# Sequence replacements in a 74-residue minibinder against a Pseudomonas SAM-dependent methyltransferase

Target, SAM-dependent methyltransferase (possibly one domain of it): MLELGCGDVRNLTALARKGYSLSGVDMVDSTVHSRQLNPWLKDMNFQQANILNYTPAPEGYDVLVCSEVLHFFTQDELQQVMPKIIGAVKPGGYIVLDLLSDLTRFFQETGESFVWDKEAGLSIQDSEGFFDRWLSGFDIVDFSHFFDKKSWPLTDSANLPIEPYTWQGTYVSVCAKKRK
Binder, starting design: MRRFFFEFDDDDDDDDRDFSFSARRRLILALINADINGVDAEEVLREFLAEYSDGIDDEDIEDLIDLYRTVIGR

Structure prediction before any mutation:
Amino acid sequence: MLELGCGDVRNLTALARKGYSLSGVDMVDSTVHSRQLNPWLKDMNFQQANILNYTPAPEGYDVLVCSEVLHFFTQDELQQVMPKIIGAVKPGGYIVLDLLSDLTRFFQETGESFVWDKEAGLSIQDSEGFFDRWLSGFDIVDFSHFFDKKSWPLTDSANLPIEPYTWQGTYVSVCAKKRK
Amino acid sequence: MRRFFFEFDDDDDDDDRDFSFSARRRLILALINADINGVDAEEVLREFLAEYSDGIDDEDIEDLIDLYRTVIGR
Repeated sequence: MLELGCGDVRNLTALARKGYSLSGVDMVDSTVHSRQLNPWLKDMNFQQANILNYTPAPEGYDVLVCSEVLHFFTQDELQQVMPKIIGAVKPGGYIVLDLLSDLTRFFQETGESFVWDKEAGLSIQDSEGFFDRWLSGFDIVDFSHFFDKKSWPLTDSANLPIEPYTWQGTYVSVCAKKRK
Repeated sequence: MRRFFFEFDDDDDDDDRDFSFSARRRLILALINADINGVDAEEVLREFLAEYSDGIDDEDIEDLIDLYRTVIGR
């Protein structure tokens, strides 16, 4: 199993079992604590990399997960990443993806909305069409939507943006099985 | 995003309206694992639902049964 943007490996931890081959990729290594505590994660393969520059082994994985990541890419960057992601899934394997869609951000002090210019900027409908196009070689297992809203900073965190903001959007989420 | 900060701040109770994105994803991954390894997917679903019985409304249960049926391909 490969997780792109694995973070602190919460998803991999939920699936960590004896004999499973687990791989994670993230720009930041947040795996050290979880790997020390969980014997099934001790020997996981972690690689610190930017997903744009990472090429997973073609047909190398039974399961590929890329969650809460893809919306941070521009649409041109998604065109670069998606062939590598879908190509890494074995025939009969699974892919789990989402796109945070209709994403908006508001400064907490003024309520003024803003956008980050290096993101996909997809509507819910665009994200649905995106998955229909890229996953045409897959059978859809699950296709769901989840609205979310979070504030930053939540509390006195020093590693947050200089100006506090709230974001909101809808995760368009898909699980699909690659045809044989 | 800082999901663990939000989760750390969220100790509000038995209101599990948030049987939701994270829990659904974990169930999907558990069912995928069952399919790959020939484990009984019905047993996986029963164990999962037992863990969430106090926080799942009837609509969420129906959605999970539909997901289970879709994953097993029956």

The target belongs to a family of enzymes that transfer methyl groups from S-adenosylmethionine. All structures, gains, losses and neutral effects below are computed estimates, not measurements; whether any design binds is unknown.

In the starting model, the binder's first helix supplies most of the interface. Its Leu29 and Ile32 lie on a nonpolar patch of the target formed by Leu15, Val63, Val65, Tyr94 and Val96. Near the helix's start, Phe21 meets target Glu68, Asp98, Phe146 and Tyr171, while Arg24 and Arg25 form salt bridges with Asp142 and Glu68. Farther along, Asn33 and Asn37 rest on Tyr20, and Ile36 on Asp62 and Tyr94. Each candidate below modifies the best design so far.

1. The first candidate carries Phe21→Met and Ile32→Leu, and is expected to enhance affinity over the starting design, becoming the best design so far. Phe21 touches Glu68, Asp98, Phe146 and Tyr171; Met21 keeps only the two aromatic residues. Leu32 retains Val63 and Tyr94 and adds Cys175. The extra nonpolar contact may help, but the two replacements are not separated.

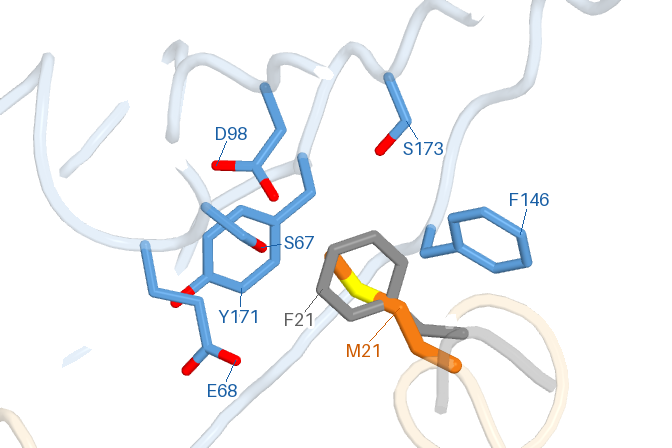
Close-up of Phe21→Met with target residues including Glu68, Asp98, Phe146 and Tyr171; the old side chain is gray, the new one orange and the target's residues blue. The close-ups each come from a single predicted structure, whose polar contacts are dashed; the text follows the consensus of the predictions, so the two can differ.

2. The next candidate combines Arg2→Val, in the leading loop, with Ile28→Asn, in helix 1. Predicted affinity is far lower, and the best design so far stands. Before the change, Arg2 lies against Met27 and Ile28 against Cys175. Afterwards the model offers no dependable placement, so new contacts cannot be read. Polar Asn probably suits the nonpolar surroundings of position 28 poorly, though Arg2→Val may share the blame.

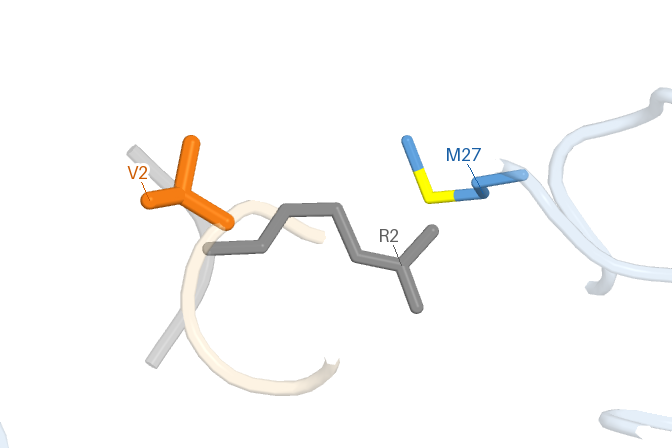
Close-up of Arg2→Val with target residue Met27.

3. Arg24→Pro and Ile36→Val, both in helix 1, come together here. The predicted effect is strongly negative, and neither is kept. Arg24 had bridged Asp142, hydrogen-bonded to Ser144 and packed against Phe146; Ile36 had covered Asp62 and Tyr94. No reliable pose remains to show what replaces them. Proline removes the positive charge and tends to disrupt helices, a likely but unisolated cause.

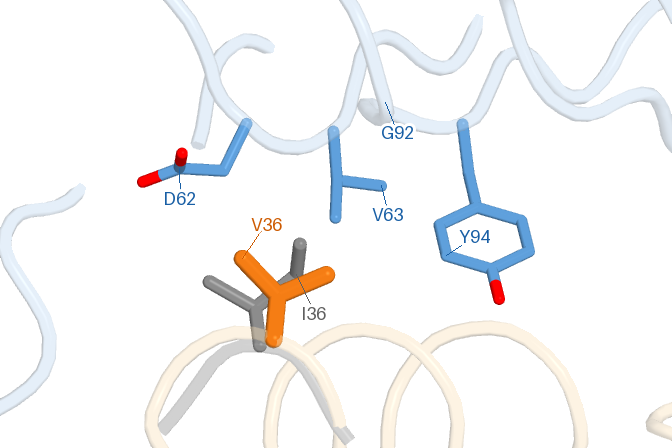
Close-up of Ile36→Val with target residues Asp62, Val63, Gly92 and Tyr94.

4. With Met21→Arg and Leu29→Ile, the model shows a predicted gain, and this candidate becomes the best design so far. Arg21 still packs on Phe146 and Tyr171 but now also forms salt bridges with Glu68 and Asp148. Ile29 keeps Met1, Asn11 and Val65, exchanging Val96 for Leu15. Arginine's positive charge plausibly suits this acidic pair, although the contribution of Ile29 is not isolated.

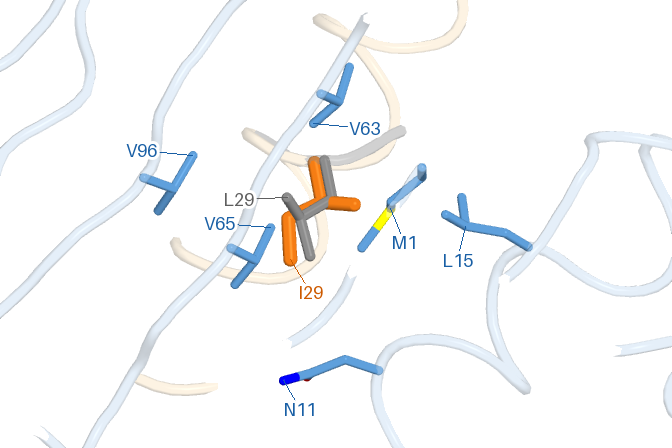
Close-up of Leu29→Ile with target residues Met1, Asn11, Leu15, Val63, Val65 and Val96.

5. Three helix 1 replacements, Ile28→Leu, Asn33→Met and Ile36→Val, are tested together. The set is expected to enhance affinity and is carried forward as the best design so far. Leu28 adds Val96 to the existing contact with Cys175. Met33 reaches Met1, Leu15 and Val63 as well as Tyr20, which was all Asn33 touched. Val36 gains Val63 while keeping Asp62 and Tyr94. Greater nonpolar contact is a reasonable explanation for the set, not for any one member.

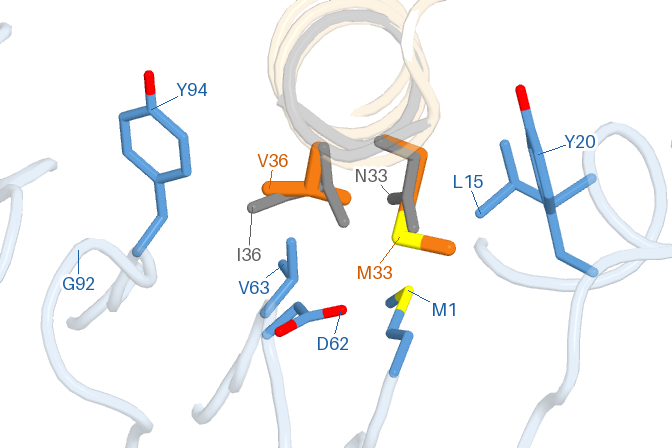
Close-up of Asn33→Met and Ile36→Val with target residues including Met1, Leu15, Tyr20, Val63 and Tyr94.

6. Asp10→Glu and Asp14→Leu alter the acidic leading loop. Predicted affinity is essentially unchanged, so the best design so far is retained. Asp10 rests on Pro153, whereas Glu10 shifts to Trp152 and Leu154. Position 14 has no lasting target contact with either residue, which may be why it tolerates so large a change in polarity.

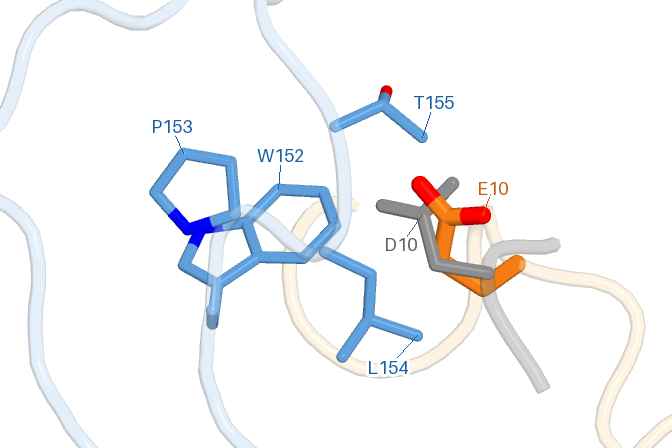
Close-up of Asp10→Glu with target residues Trp152, Pro153, Leu154 and Thr155.

7. This candidate joins Arg21→His, Leu28→Phe and Val36→Tyr. It brings a large predicted loss, and all three are dropped. The residues replaced had bridged Glu68 and Asp148 (Arg21), packed on Val96 and Cys175 (Leu28), and covered Asp62, Val63 and Tyr94 (Val36). The new complex has no trustworthy pose. Weaker positive charge at 21 and bulkier rings at 28 and 36 are all possible causes.

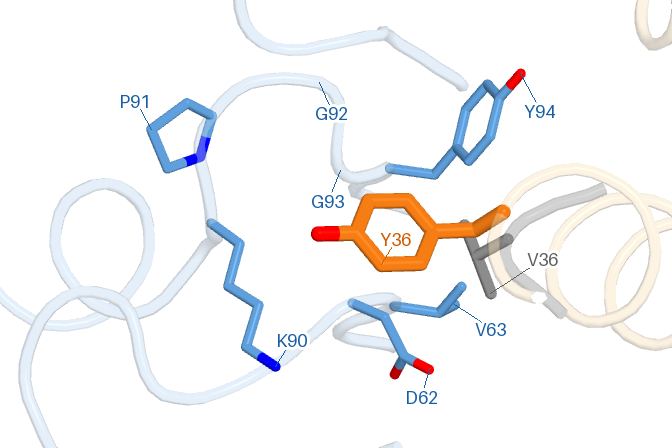
Close-up of Val36→Tyr with target residues including Asp62, Val63, Pro91 and Tyr94.

8. Phe5→Pro and Val39→Glu fall in loops on either side of helix 1. The predicted effect is neutral, and the best design so far stays in place. Phe5 has no steady partner, and Pro5 only grazes Trp152. Val39 touches Tyr20 lightly; Glu39 packs there and adds a hydrogen bond. That added polar contact brings no visible advantage.

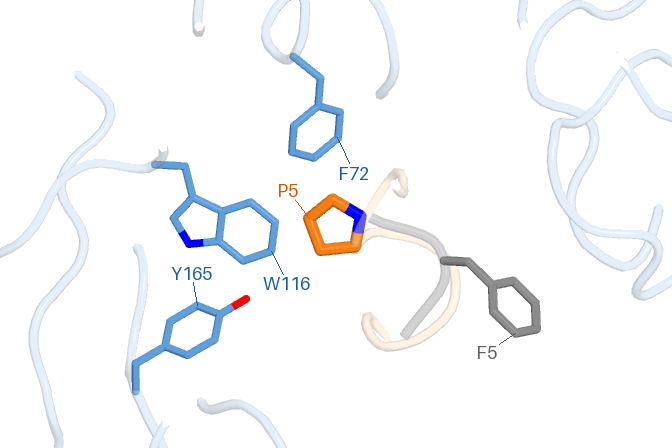
Close-up of Phe5→Pro with target residues Phe72, Trp116 and Tyr165, the old binder laid onto the new pose.

9. Next come Phe6→Tyr in the leading loop and Phe19→Ile at the start of helix 1. Predicted affinity hardly moves, and neither replacement is adopted. Residue 6 makes only slight contact with Trp152 before and after, and residue 19 has no steady contact in either form. With so little interface involved, a small effect is unsurprising.

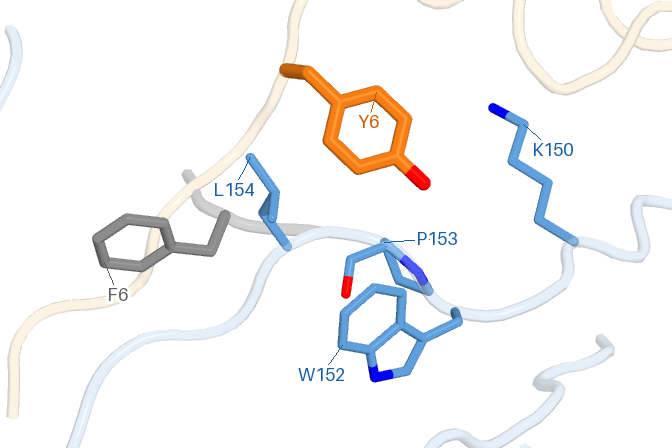
Close-up of Phe6→Tyr with target residues Lys150, Trp152, Pro153 and Leu154, the old binder laid onto the new pose.

10. Glu7→Arg, Arg25→Leu and Arg74→Ser span the leading loop, helix 1 and the final residue. Predicted affinity is higher, making this the best design so far. Glu7 had packed on Trp152 and hydrogen-bonded to Tyr165; Arg7 instead bridges Glu68. Arg25 had held that same acid, while Leu25 only brushes Asn11, Ser67 and Val96. Ser74 gains packing on Val141, where Arg74 had no steady contact. Arg7 may compensate for the charge lost at 25, but the individual effects remain unknown.

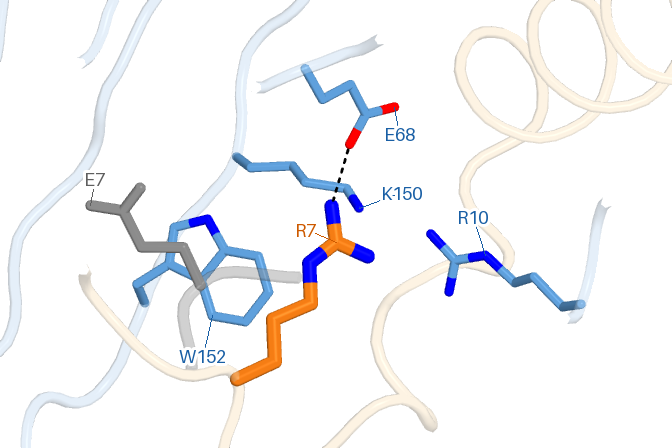
Close-up of Glu7→Arg with target residues Arg10, Glu68, Lys150 and Trp152, the old binder laid onto the new pose.

11. Leu28→Phe returns, now accompanied by Val39→Phe. The candidate is expected to reduce affinity greatly, and the best design so far is unchanged. Phe28 keeps Cys175 but exchanges Val96 for Asp142; Phe39 packs on Tyr20 more firmly than Val39 did. Elsewhere, Arg24 loses its hydrogen bond to Ser144 and Arg26 its bond to Asn11. The larger ring at 28 may fit poorly, yet other contacts are gained, so the size of the loss is not fully explained.

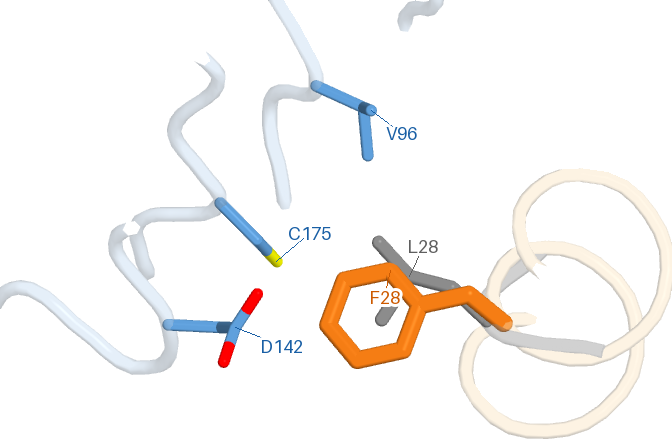
Close-up of Leu28→Phe with target residues Val96, Asp142 and Cys175.

12. Phe5→Pro is combined with Arg26→Gln and Asn37→His. There is no meaningful predicted change, and the set is not carried forward. Pro5 gives up packing on Trp116. Gln26 hydrogen-bonds to the backbone of Arg10 and to Thr13, still packs on Asn11, and removes a like charge facing Arg10. His37 keeps Tyr20 and adds a hydrogen bond to Asp62. These polar gains may be offset by losses such as Val36's contact with Val63.

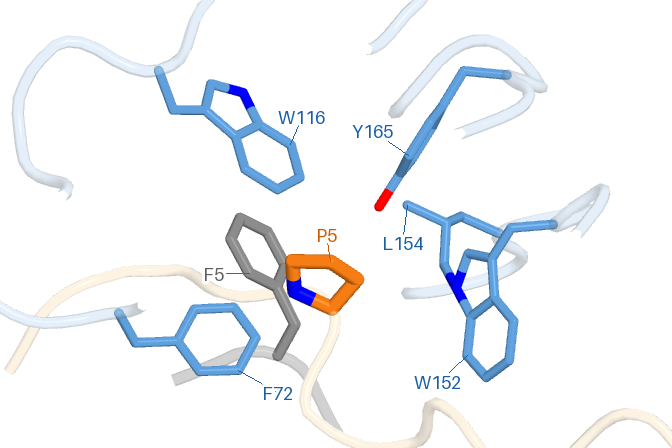
Close-up of Phe5→Pro with target residues including Phe72, Trp116, Trp152 and Tyr165.

13. Phe5→Pro and Phe6→Tyr now appear as a pair. Predicted affinity again stays level, leaving the best design so far as it was. Pro5 loses Trp116, while Tyr6 finds Ser157 where Phe6 had no steady contact. One modest contact replaces another, consistent with a neutral result.

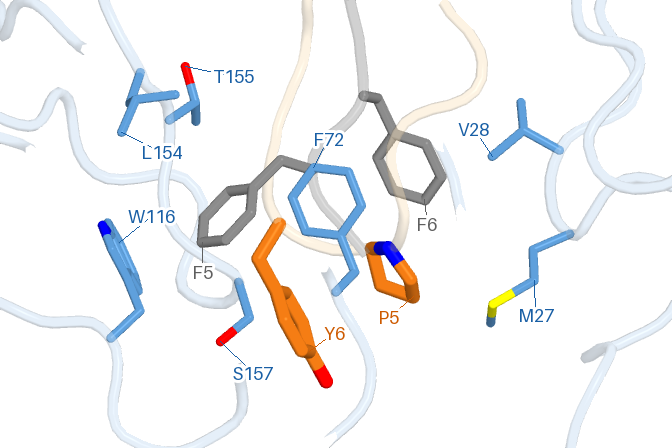
Close-up of Phe5→Pro and Phe6→Tyr with target residues including Met27, Phe72, Trp116 and Ser157.

14. Arg7→Glu, which restores the starting residue, is paired with Arg21→Lys. The predicted effect is close to nil, and neither is retained. Glu7 loses the salt bridge to Glu68 and merely skims Trp152. Lys21 still bridges Glu68, takes Asp98 in place of Asp148, and keeps Phe146 and Tyr171. Preserving the positive charge at 21 may explain the tolerance.

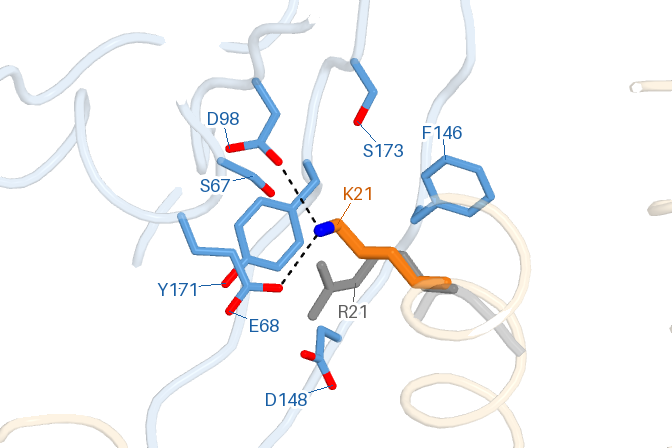
Close-up of Arg21→Lys with target residues including Glu68, Asp98, Phe146, Asp148 and Tyr171.

15. Arg21→Gly and Leu28→Met are introduced in helix 1. Predicted affinity is lower, and the best design so far remains. Gly21 has no steady target contact, so both salt bridges and the packing on Phe146 and Tyr171 disappear. Met28 keeps Cys175 but trades Val96 for Asp142. The missing side chain at 21 is a probable contributor, though Met28 could add to the loss.

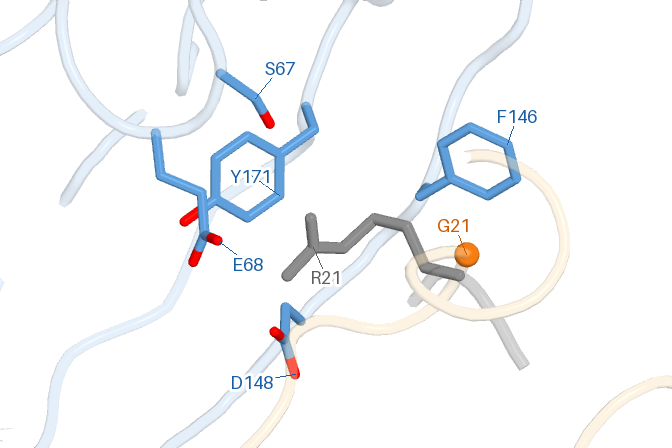
Close-up of Arg21→Gly with target residues Ser67, Glu68, Phe146, Asp148 and Tyr171.

16. Arg17→Val and Asp18→Asn sit at the start of helix 1. The predicted outcome is about even, and the best design so far is not replaced. Arg17 had only a faint contact with Lys149, which Val17 loses. Asp18 bridges Lys150 but faces the like charge of Asp148; Asn18 hydrogen-bonds to Asp148 instead. Relief of that repulsion may balance the lost salt bridge.

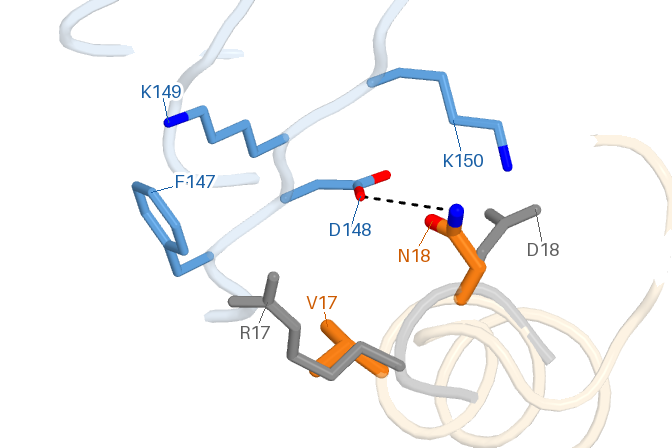
Close-up of Asp18→Asn and Arg17→Val with target residues Phe147, Asp148, Lys149 and Lys150.

The overall best is therefore candidate 10, whose predicted affinity is far higher than that of the starting design.

Final design: MRRFFFRFDDDDDDDDRDFSRSARLRLLIALLMADVNGVDAEEVLREFLAEYSDGIDDEDIEDLIDLYRTVIGS

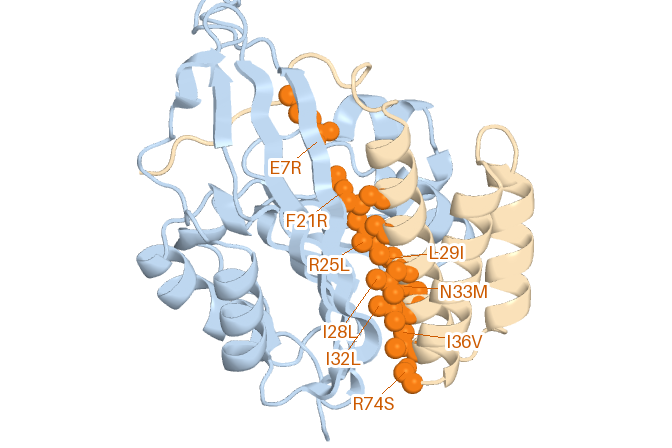
The whole final complex, with the target pale blue, the binder pale orange, and the side chains that differ from the start shown as orange spheres.

**What this target wants from a binder**

The predictions favor a helix with a nonpolar face and positive charges beside it. Positions 28, 29, 32, 33 and 36 carry the nonpolar part, with Leu, Ile, Leu, Met and Val meeting Met1, Leu15, Val63, Val65, Tyr94, Val96 and Cys175. Position 28 looks particularly sensitive: the sets containing Asn, Phe or Met there all score as losses, though always alongside other replacements. Val36 belongs to a favorable set, whereas Tyr36 appears only in a strongly unfavorable one.

At position 21, a long, positively charged side chain suits Glu68 and its acidic neighbors; Arg and Lys both fit the favorable or neutral results, while Gly and His occur in losing sets. Arg24 pairs with Asp142, and proline there is best avoided: its partner in that loss, Val36, later appears in a gain. Arg7 offers a salt bridge to Glu68, but its separate value is uncertain, since reverting it alongside Lys21 changes little.

Positions 5, 6, 10, 14, 17, 18 and 19 appear tolerant in the combinations tried, as do Gln26 and His37. Extra polar contacts there bring no predicted gain, so the predictions favor protecting the helix's nonpolar face and its positive charges first.